An isoleucine in a loop of ApaG, a Co2+/Mg2+ efflux protein from a Flavobacteriales bacterium, was touched by every CDR of the starting nanobody. The rest of the site lay mostly on strands, mixing charged, small polar and nonpolar side chains. All structures and binding effects here are computed estimates, and only experiments could confirm them.

Target: MESLTTEGVEVTVKNNFEEELSDPTKPEFIFSYQISIKNDNNYPIQLLSRKWFVFDSKGDHYEVEGNGVIGKQPKLNPENSHKYESGTSLTSPIGRMRGYYIMENMISKEKFKVYIPEFDLIAPFVLN

Starting nanobody: EVQLVESGGGLVQAGGSLRLSCVASGITSKLLNVAWYRQPPGNERDWVATITVLSTNYADSVKGRFTVSRDNAKNTLYLQMNSLEPEDTATYYCWDENRNIWGQGTLVTVSS

This is the structural model for those sequences.
């Protein structure tokens, strides 16, 4: 579990290898990740967009960018949290993800980045 | 080329059911994070439901009536729509979050 706070917004990430959905012969290694976003500011914010950087141990990398998360642009009042789950697929059993959200202060209308803590994607069989 | 193709739309009486499909072509990897949206005539595109690796989520207007499911062997997502109402009339789209691609849509018309 990794955590990072940017501009009063705490982002926490937990991930798991999904062995039953993975197929080493294709290859296809599937990971789920659960994200918790907490607003510790005294003003409401809205998540507008996300950008992900995904790295595969074979040297491949790609980016994912778009509006919202899982079809939503959640609004967070002070002290509220939003949780969601998503997933990704790698072609090797080892990789890494990082990224950021674009948030809006709903009072000032100013936009700001909130960083997602970097986390490793490691299939347990690689570790012993 | 990678494409999402929706099917299963049509005309149905209020109270009826339809099952929509979303099939990915041009790839063999699984669709992990897919959302269903709908666009009523002359209106904005609204979120309907999302399926992820571990969970499903629904808009309040469709909870208990719609079910999203996955068939990994066919690389196909389904939207089962029950107890349809005239306000469910829309073009339904699937959207793959990881690839940021949309299907062309399938029209659902619910008559009263």
């Amino acid at each position: 579990m990794e955590s990072l706070t940017t501009e009063g917004v705490e982002v926490t990430v937990k991930n798991n290898f999904e062995e039953e959905l993975s197929d080493p012969t294709k290859p296809e290694f599937i990971f789920s990740y659960q994200i918790s976003i907490k607003n510790d500011n005294n003003y409401p914010i809205q998540l507008l967009s996300r950008k992900w950087f995904v790295f595969d141990s074979k040297g491949d990398h790609y980016e994912v960018e778009g509006n919202g998360v899982i079809g939503k642009q959640p609004k967070l009042n002070p002290e509220n949290s939003h949780k969601y789950e998503s997933g990704t697929s790698l072609t090797s059993p080892i990789g890494r993800m990082r990224g950021y959200y674009i948030m809006e202060n709903m009072i000032s209308k100013e936009k700001f980045k909130v960083y997602i803590p970097e986390f490793d994607l490691i299939a347990p069989f690689v570790l012993n | 080329e990678v494409q999402l193709v929706e099917s299963g739309g049509g005309l149905v009486q209020a109270g009826g059911s339809l099952r929509l499909s979303c099939v990915a072509s041009g790839i063999t990897s699984k669709l992990l994070n897919v959302a269903w949206y709908r666009q009523p005539p002359g209106n904005e595109r609204d979120w309907v439901a999302t399926i992820t690796v571990l969970s499903t989520n629904y808009a309040d207007s469709v909870k208990g009536r719609f079910t999203v499911s996955r068939d990994n062997a066919k690389n196909t997502l389904y939207l089962q729509m029950n107890s349809l109402e005239p306000e469910d009339t829309a073009t339904y789209y699937c959207w793959d979050e990881n690839r940021n691609i949309w299907g062309q849509g399938t029209l659902v018309t619910v008559s009263s």

Numbering is sequential along each chain and follows no antibody scheme. Residues belong to the binder unless marked as the target's. Each variant was built on and compared with the current lead, initially the starting nanobody.

## Variant 1

S29T/T50L/T52I was predicted to weaken binding. T50 had hydrogen bonded to the backbone of target I70, and T52 to target E85, bonds that aliphatic side chains cannot make. New packing by T29 against target E28 and S89 apparently did not compensate.

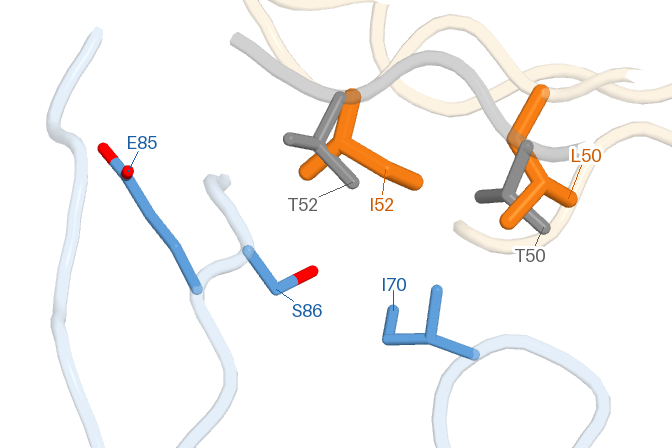
T52I and T50L beside target I70, E85 and S86, with old side chains gray, new ones orange and target residues blue. In every panel, a dashed line is a polar contact in that particular model; some don't hold up in repeat predictions, and the text doesn't count them.

## Variant 2

T52V/V53L/E97G gave a poorer predicted binder. L53 reached more of the target, but V52 lacked the hydroxyl that had bonded to target E85, and G97 gave up the salt bridge to target R50. The polar losses may have outweighed the added packing.

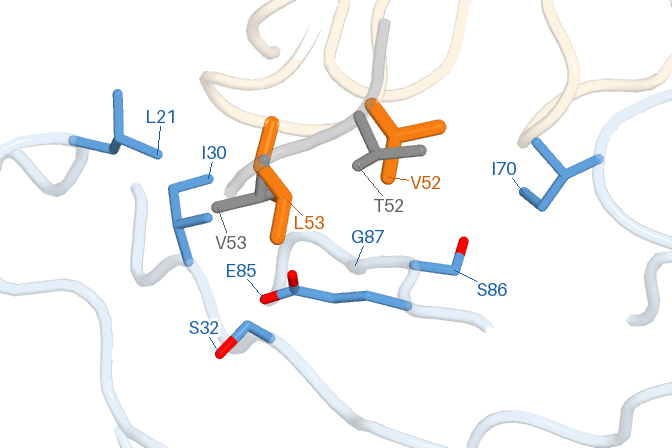
V53L and T52V with target L21, S32, I70 and E85.

## Variant 3

S29R/S55T/N57H was computed to be favorable and became the current lead. H57 rested against target I70, whereas N57 had made no lasting contact. T55 kept the hydrogen bond to target E85 and added another through its backbone, while R29 only grazed the surface. The CDR2 gains are a plausible cause, though neither was tested alone.

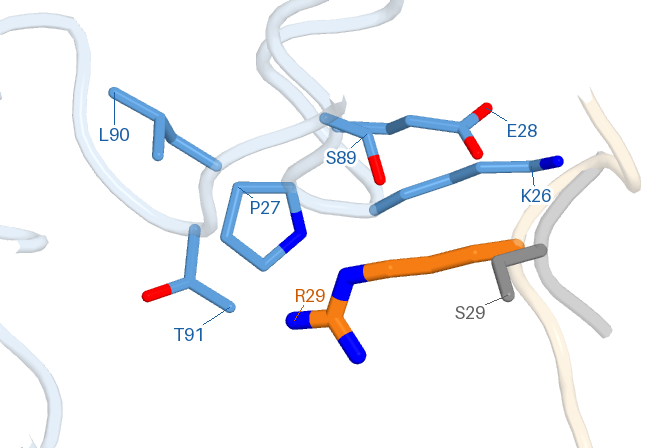
S29R near target E28, S89 and T91.

## Variant 4

T52S/V53I/N100Q was computed to be unfavorable. Despite keeping a hydroxyl, S52 lost the bond to target E85 and the packing against target I70, so threonine's methyl may help orient the side chain. I53 kept valine's partners, and Q100 added contact with target V64.

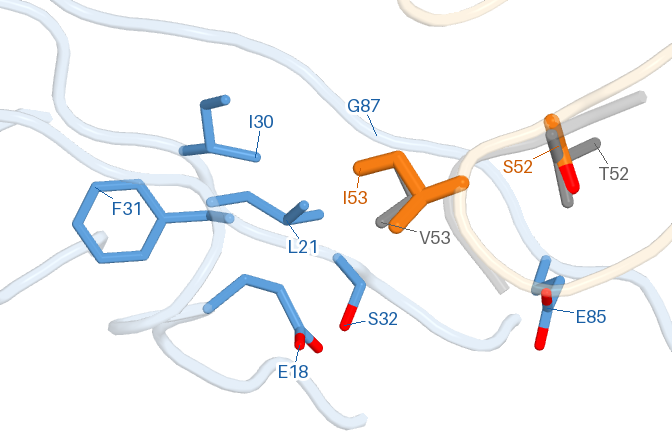
V53I and T52S among target S32, E85 and G87.

## Variant 5

L32H/T50F was predicted to weaken binding greatly. H32 hydrogen bonded to target E28 but left target T88, and its polar ring probably suited target I30 less well than leucine had. F50 still lay against target I70 but no longer bonded to its backbone.

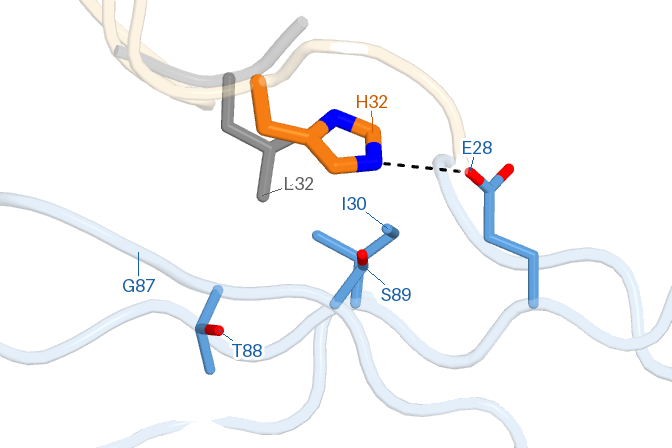
L32H beside target E28, I30, T88 and S89.

## Variant 6

L54N/E97S left predicted binding about the same and was not kept. S97 replaced the salt bridge to target R50 with a hydrogen bond, while N54 bonded to target E18 and E85. Either the salt bridge was dispensable or the new bonds offset its loss.

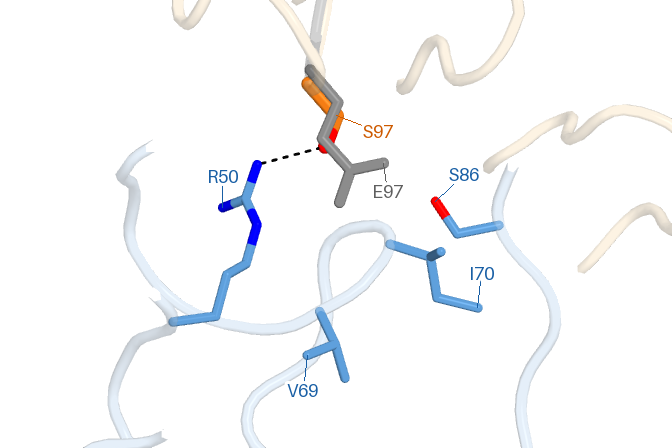
E97S with target R50, I70 and S86.

## Variant 7

R29K/L32N/L54Q made a much poorer predicted binder. Polar N32 gave up leucine's packing against target I30, T88 and S89, a likely source of the decline. Q54 gained a bond to target E18 but lost its backbone bond to target E85, and K29 stayed peripheral.

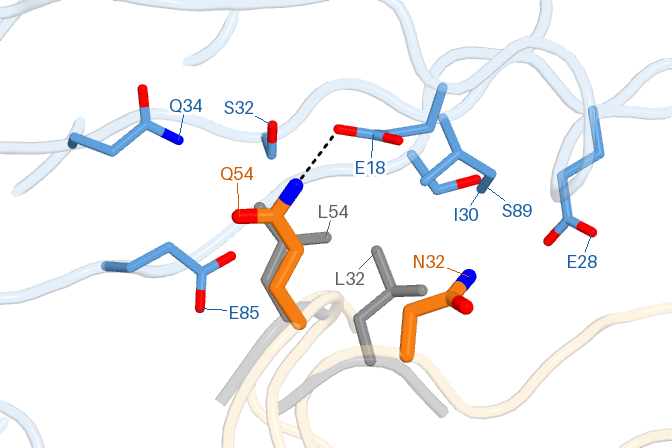
L54Q and L32N near target E18, I30, E85 and S89.

## Variant 8

T52I/L54V/T55I was computed to be strongly unfavorable. Each of these positions had hydrogen bonded to target E85, through side chain or backbone, and none did afterward. Surrounding a carboxylate with nonpolar groups while removing its donors was probably costly.

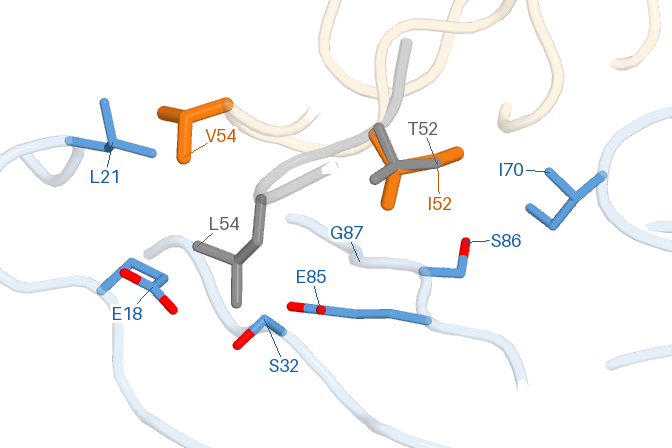
T52I and L54V with target L21, I70, E85 and S86.

## Variant 9

With T28I/L32A/T52L, predicted binding weakened sharply. The short A32 reached only target T88, and L52 kept contact with target I70 but could not bond to target E85. I28 lost only a glancing contact, although the nearby salt bridge from K30 to target E28 also disappeared.

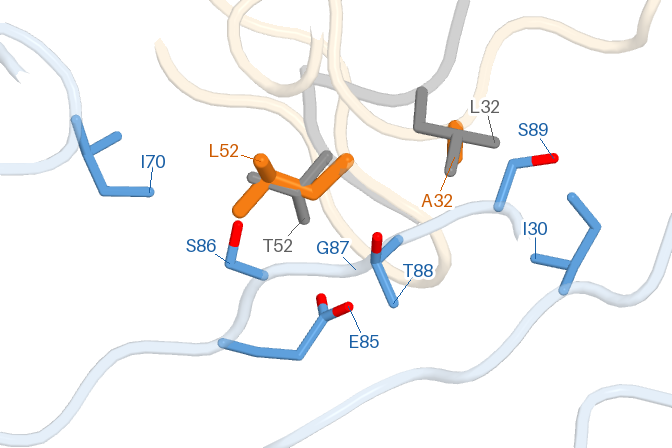
L32A and T52L beside target I30, I70, E85 and T88.

## Variant 10

T50V/L54A/E97G was a far poorer predicted binder. V50 lost the bond to the backbone of target I70, while A54 and G97 retained only their backbone bonds, to target E85 and R50 respectively. These side-chain losses may have added up.

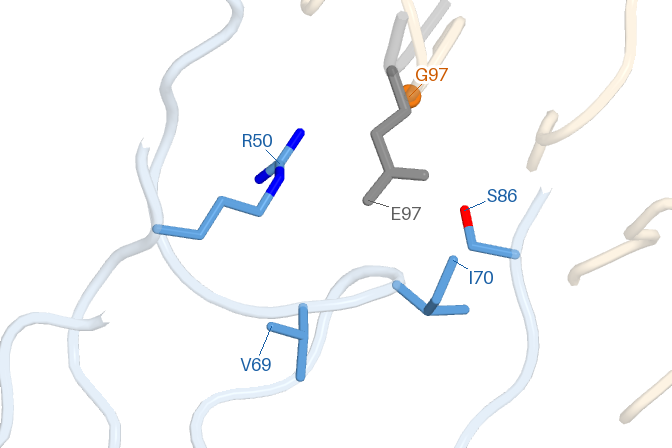
E97G next to target R50, I70 and S86.

## Variant 11

T52A/H57G was predicted to weaken binding. Both positions stopped touching target I70, and A52 sat against target E85 without a hydrogen bond. N33 picked up contact with target I70, which seemingly was not enough.

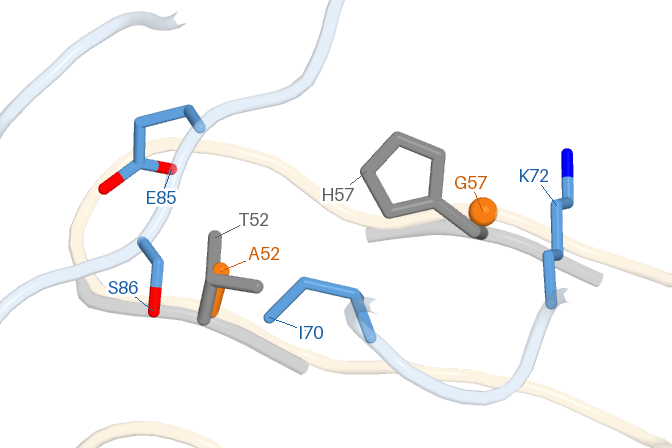
T52A and H57G near target I70, K72 and E85.

## Variant 12

L32I/E97R/N98S was computed to be unfavorable. R97 found new hydrogen bonds but put a positive charge beside target R50, presumably turning attraction into repulsion. S98 lost the bond to the backbone of target G87, whereas I32 preserved leucine's contacts.

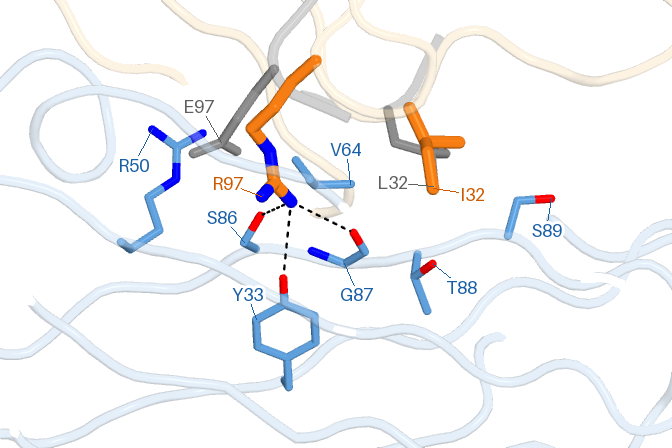
E97R and L32I with target Y33, R50, T88 and S89.

## Variant 13

N33V/V53I/N100Q was predicted to strengthen binding and was carried forward as the current lead. V33 traded hydrogen bonds to target S86 and G87 for packing against that glycine. I53 additionally reached target E18, and Q100 target V64.

V53I/N100Q had also appeared in the unfavorable variant 4, alongside T52S. The contrast suggests that N33V helped, T52S hurt, or both.

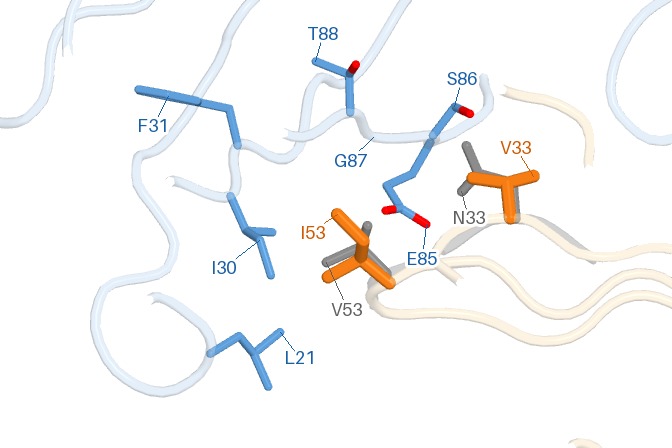
V53I and N33V among target I30, S86 and G87.

## Variant 14

V34M/L54S gave a better predicted binder, which became the current lead. S54 offered target E85 a side-chain hydrogen bond in place of leucine's packing and backbone bond, a natural match for a carboxylate. Elsewhere, R29 gained bonds to target S89, and N98 settled against target T88. M34 had no stable target contact, so any contribution from it was probably indirect.

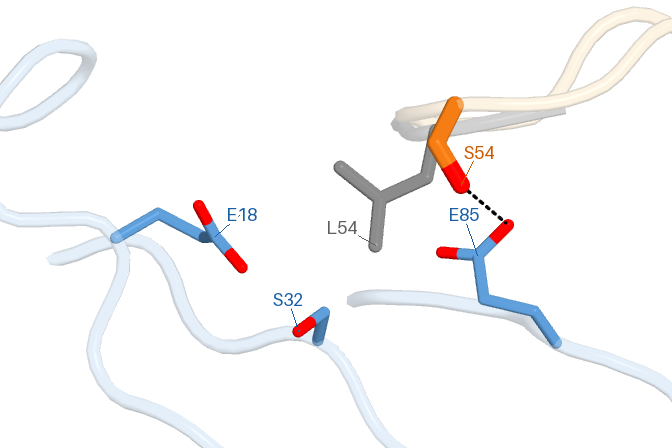
L54S beside target E18, S32 and E85.

## Variant 15

R29K/T52G/I53V was predicted to weaken binding substantially. K29 lacked arginine's bonds to target S89, G52 lost hold of target E85, and V53 no longer reached target G87. W47 and H57 also came away from target I70, suggesting a disturbance beyond the mutated positions.

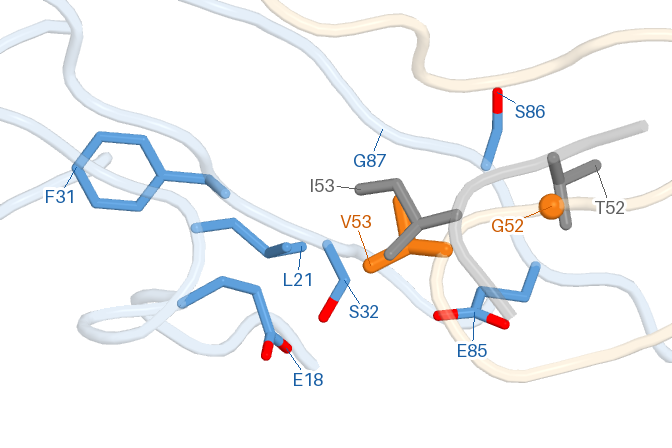
I53V and T52G with target E18, S32, E85 and G87.

## Variant 16

K30Y/T55K/N98Q produced a poorer predicted binder. Y30 lay against target L21 and I30 but gave up the salt bridge to target E28. Q98 shifted from target G87 to target Y62 and S89, while R29 lost its bonds to that serine, perhaps through competition. Position 55 only brushed target E85, before and after.

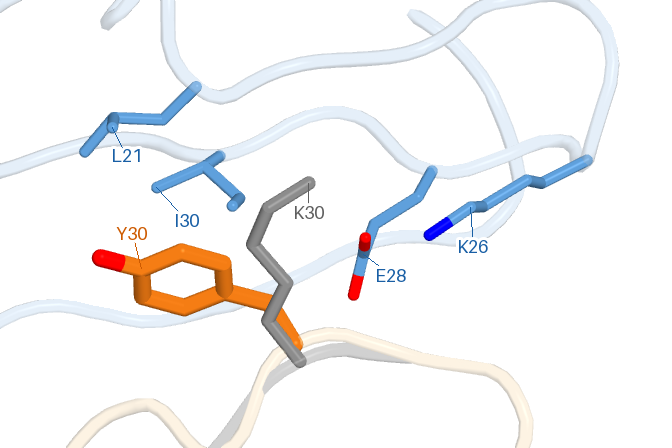
K30Y near target L21, K26, E28 and I30.

## Variant 17

L32D/I53K was computed to be highly unfavorable. The complex could not be modelled reliably, so contacts cannot explain the result. Placing charges at two nonpolar packing positions may have been too costly in desolvation.

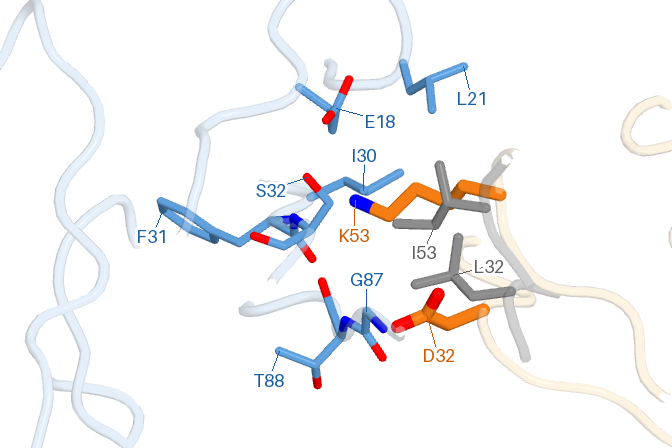
I53K and L32D overlaid on the current lead's pose, near target I30, S32, G87 and T88.

## Variant 18

V33A/E97Q weakened predicted binding by a wide margin. A33 lost valine's packing against target S86 and G87. Neutral Q97 kept a hydrogen bond to target R50 but lost the salt bridge and the contact with target V64. Since neutral S97 had been tolerated in variant 6, charge loss may not be the whole explanation.

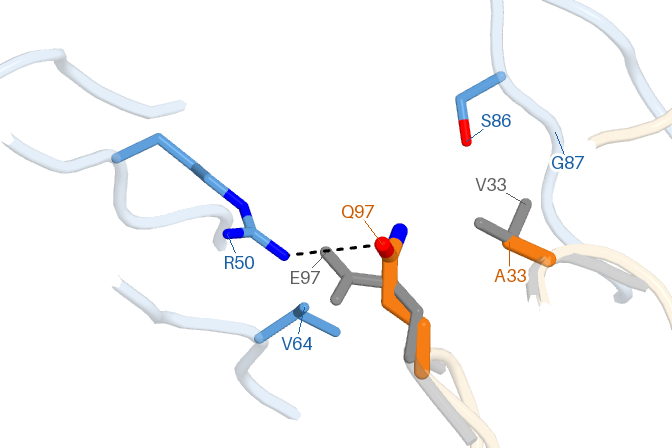
E97Q and V33A beside target R50, V64, S86 and G87.

## Variant 19

T50S/Y58R made little difference to predicted binding, and the current lead stood. S50 loosened its contact with target I70, possibly offset by new packing of T52 against target I70 and E85. R58 gave up only a faint contact with target K72.

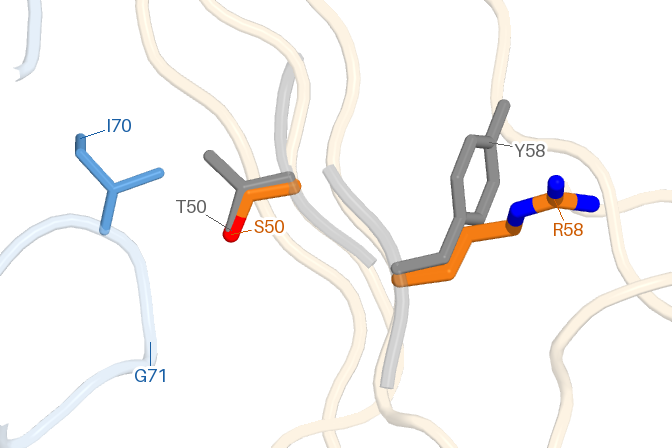
T50S and Y58R with target I70 and G71.

## The resulting design

Variant 14 was the best overall, carrying S29R/N33V/V34M/V53I/L54S/S55T/N57H/N100Q. It was a far better predicted binder than the starting nanobody, and its interface was modelled with confidence.

Final sequence: EVQLVESGGGLVQAGGSLRLSCVASGITRKLLVMAWYRQPPGNERDWVATITISTTHYADSVKGRFTVSRDNAKNTLYLQMNSLEPEDTATYYCWDENRQIWGQGTLVTVSS

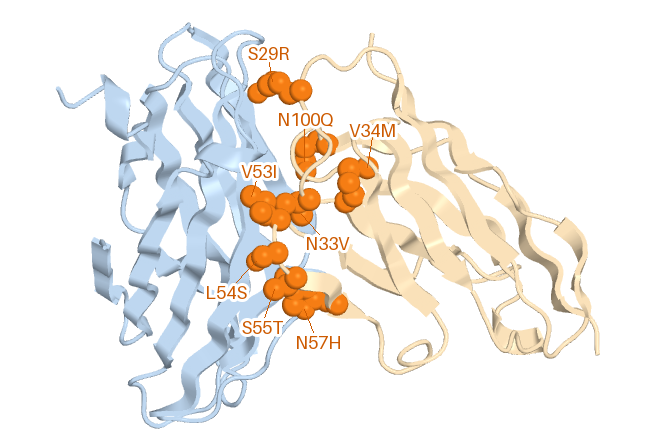
The final complex, with the target pale blue, the binder pale orange and side chains that differ from the start as orange spheres.

## What ApaG wants from a binder

Mutations always came in groups, so these preferences are inferences. The predictions favored small hydrogen-bond donors facing target E85, namely T52 and S54. Every replacement of T52 lost that bond and came with poorer predicted binding.

They also favored aliphatic side chains over the strands: L32 against target I30, T88 and S89, with V33 and I53 around target G87. W47, T50 and H57 covered target I70, and serine was tolerated at position 50.

The preferred charges were complementary, with K30 at target E28 and E97 at target R50, although S97 was tolerated alongside L54N. R29, N98 and Q100 supplied hydrogen bonds to the target backbone at S89, G87 and E65 respectively.

The predictions argued against polar or very small residues at position 32, an entirely nonpolar surface around target E85, bulky residues at position 50, and glycine or a positive charge opposite target R50.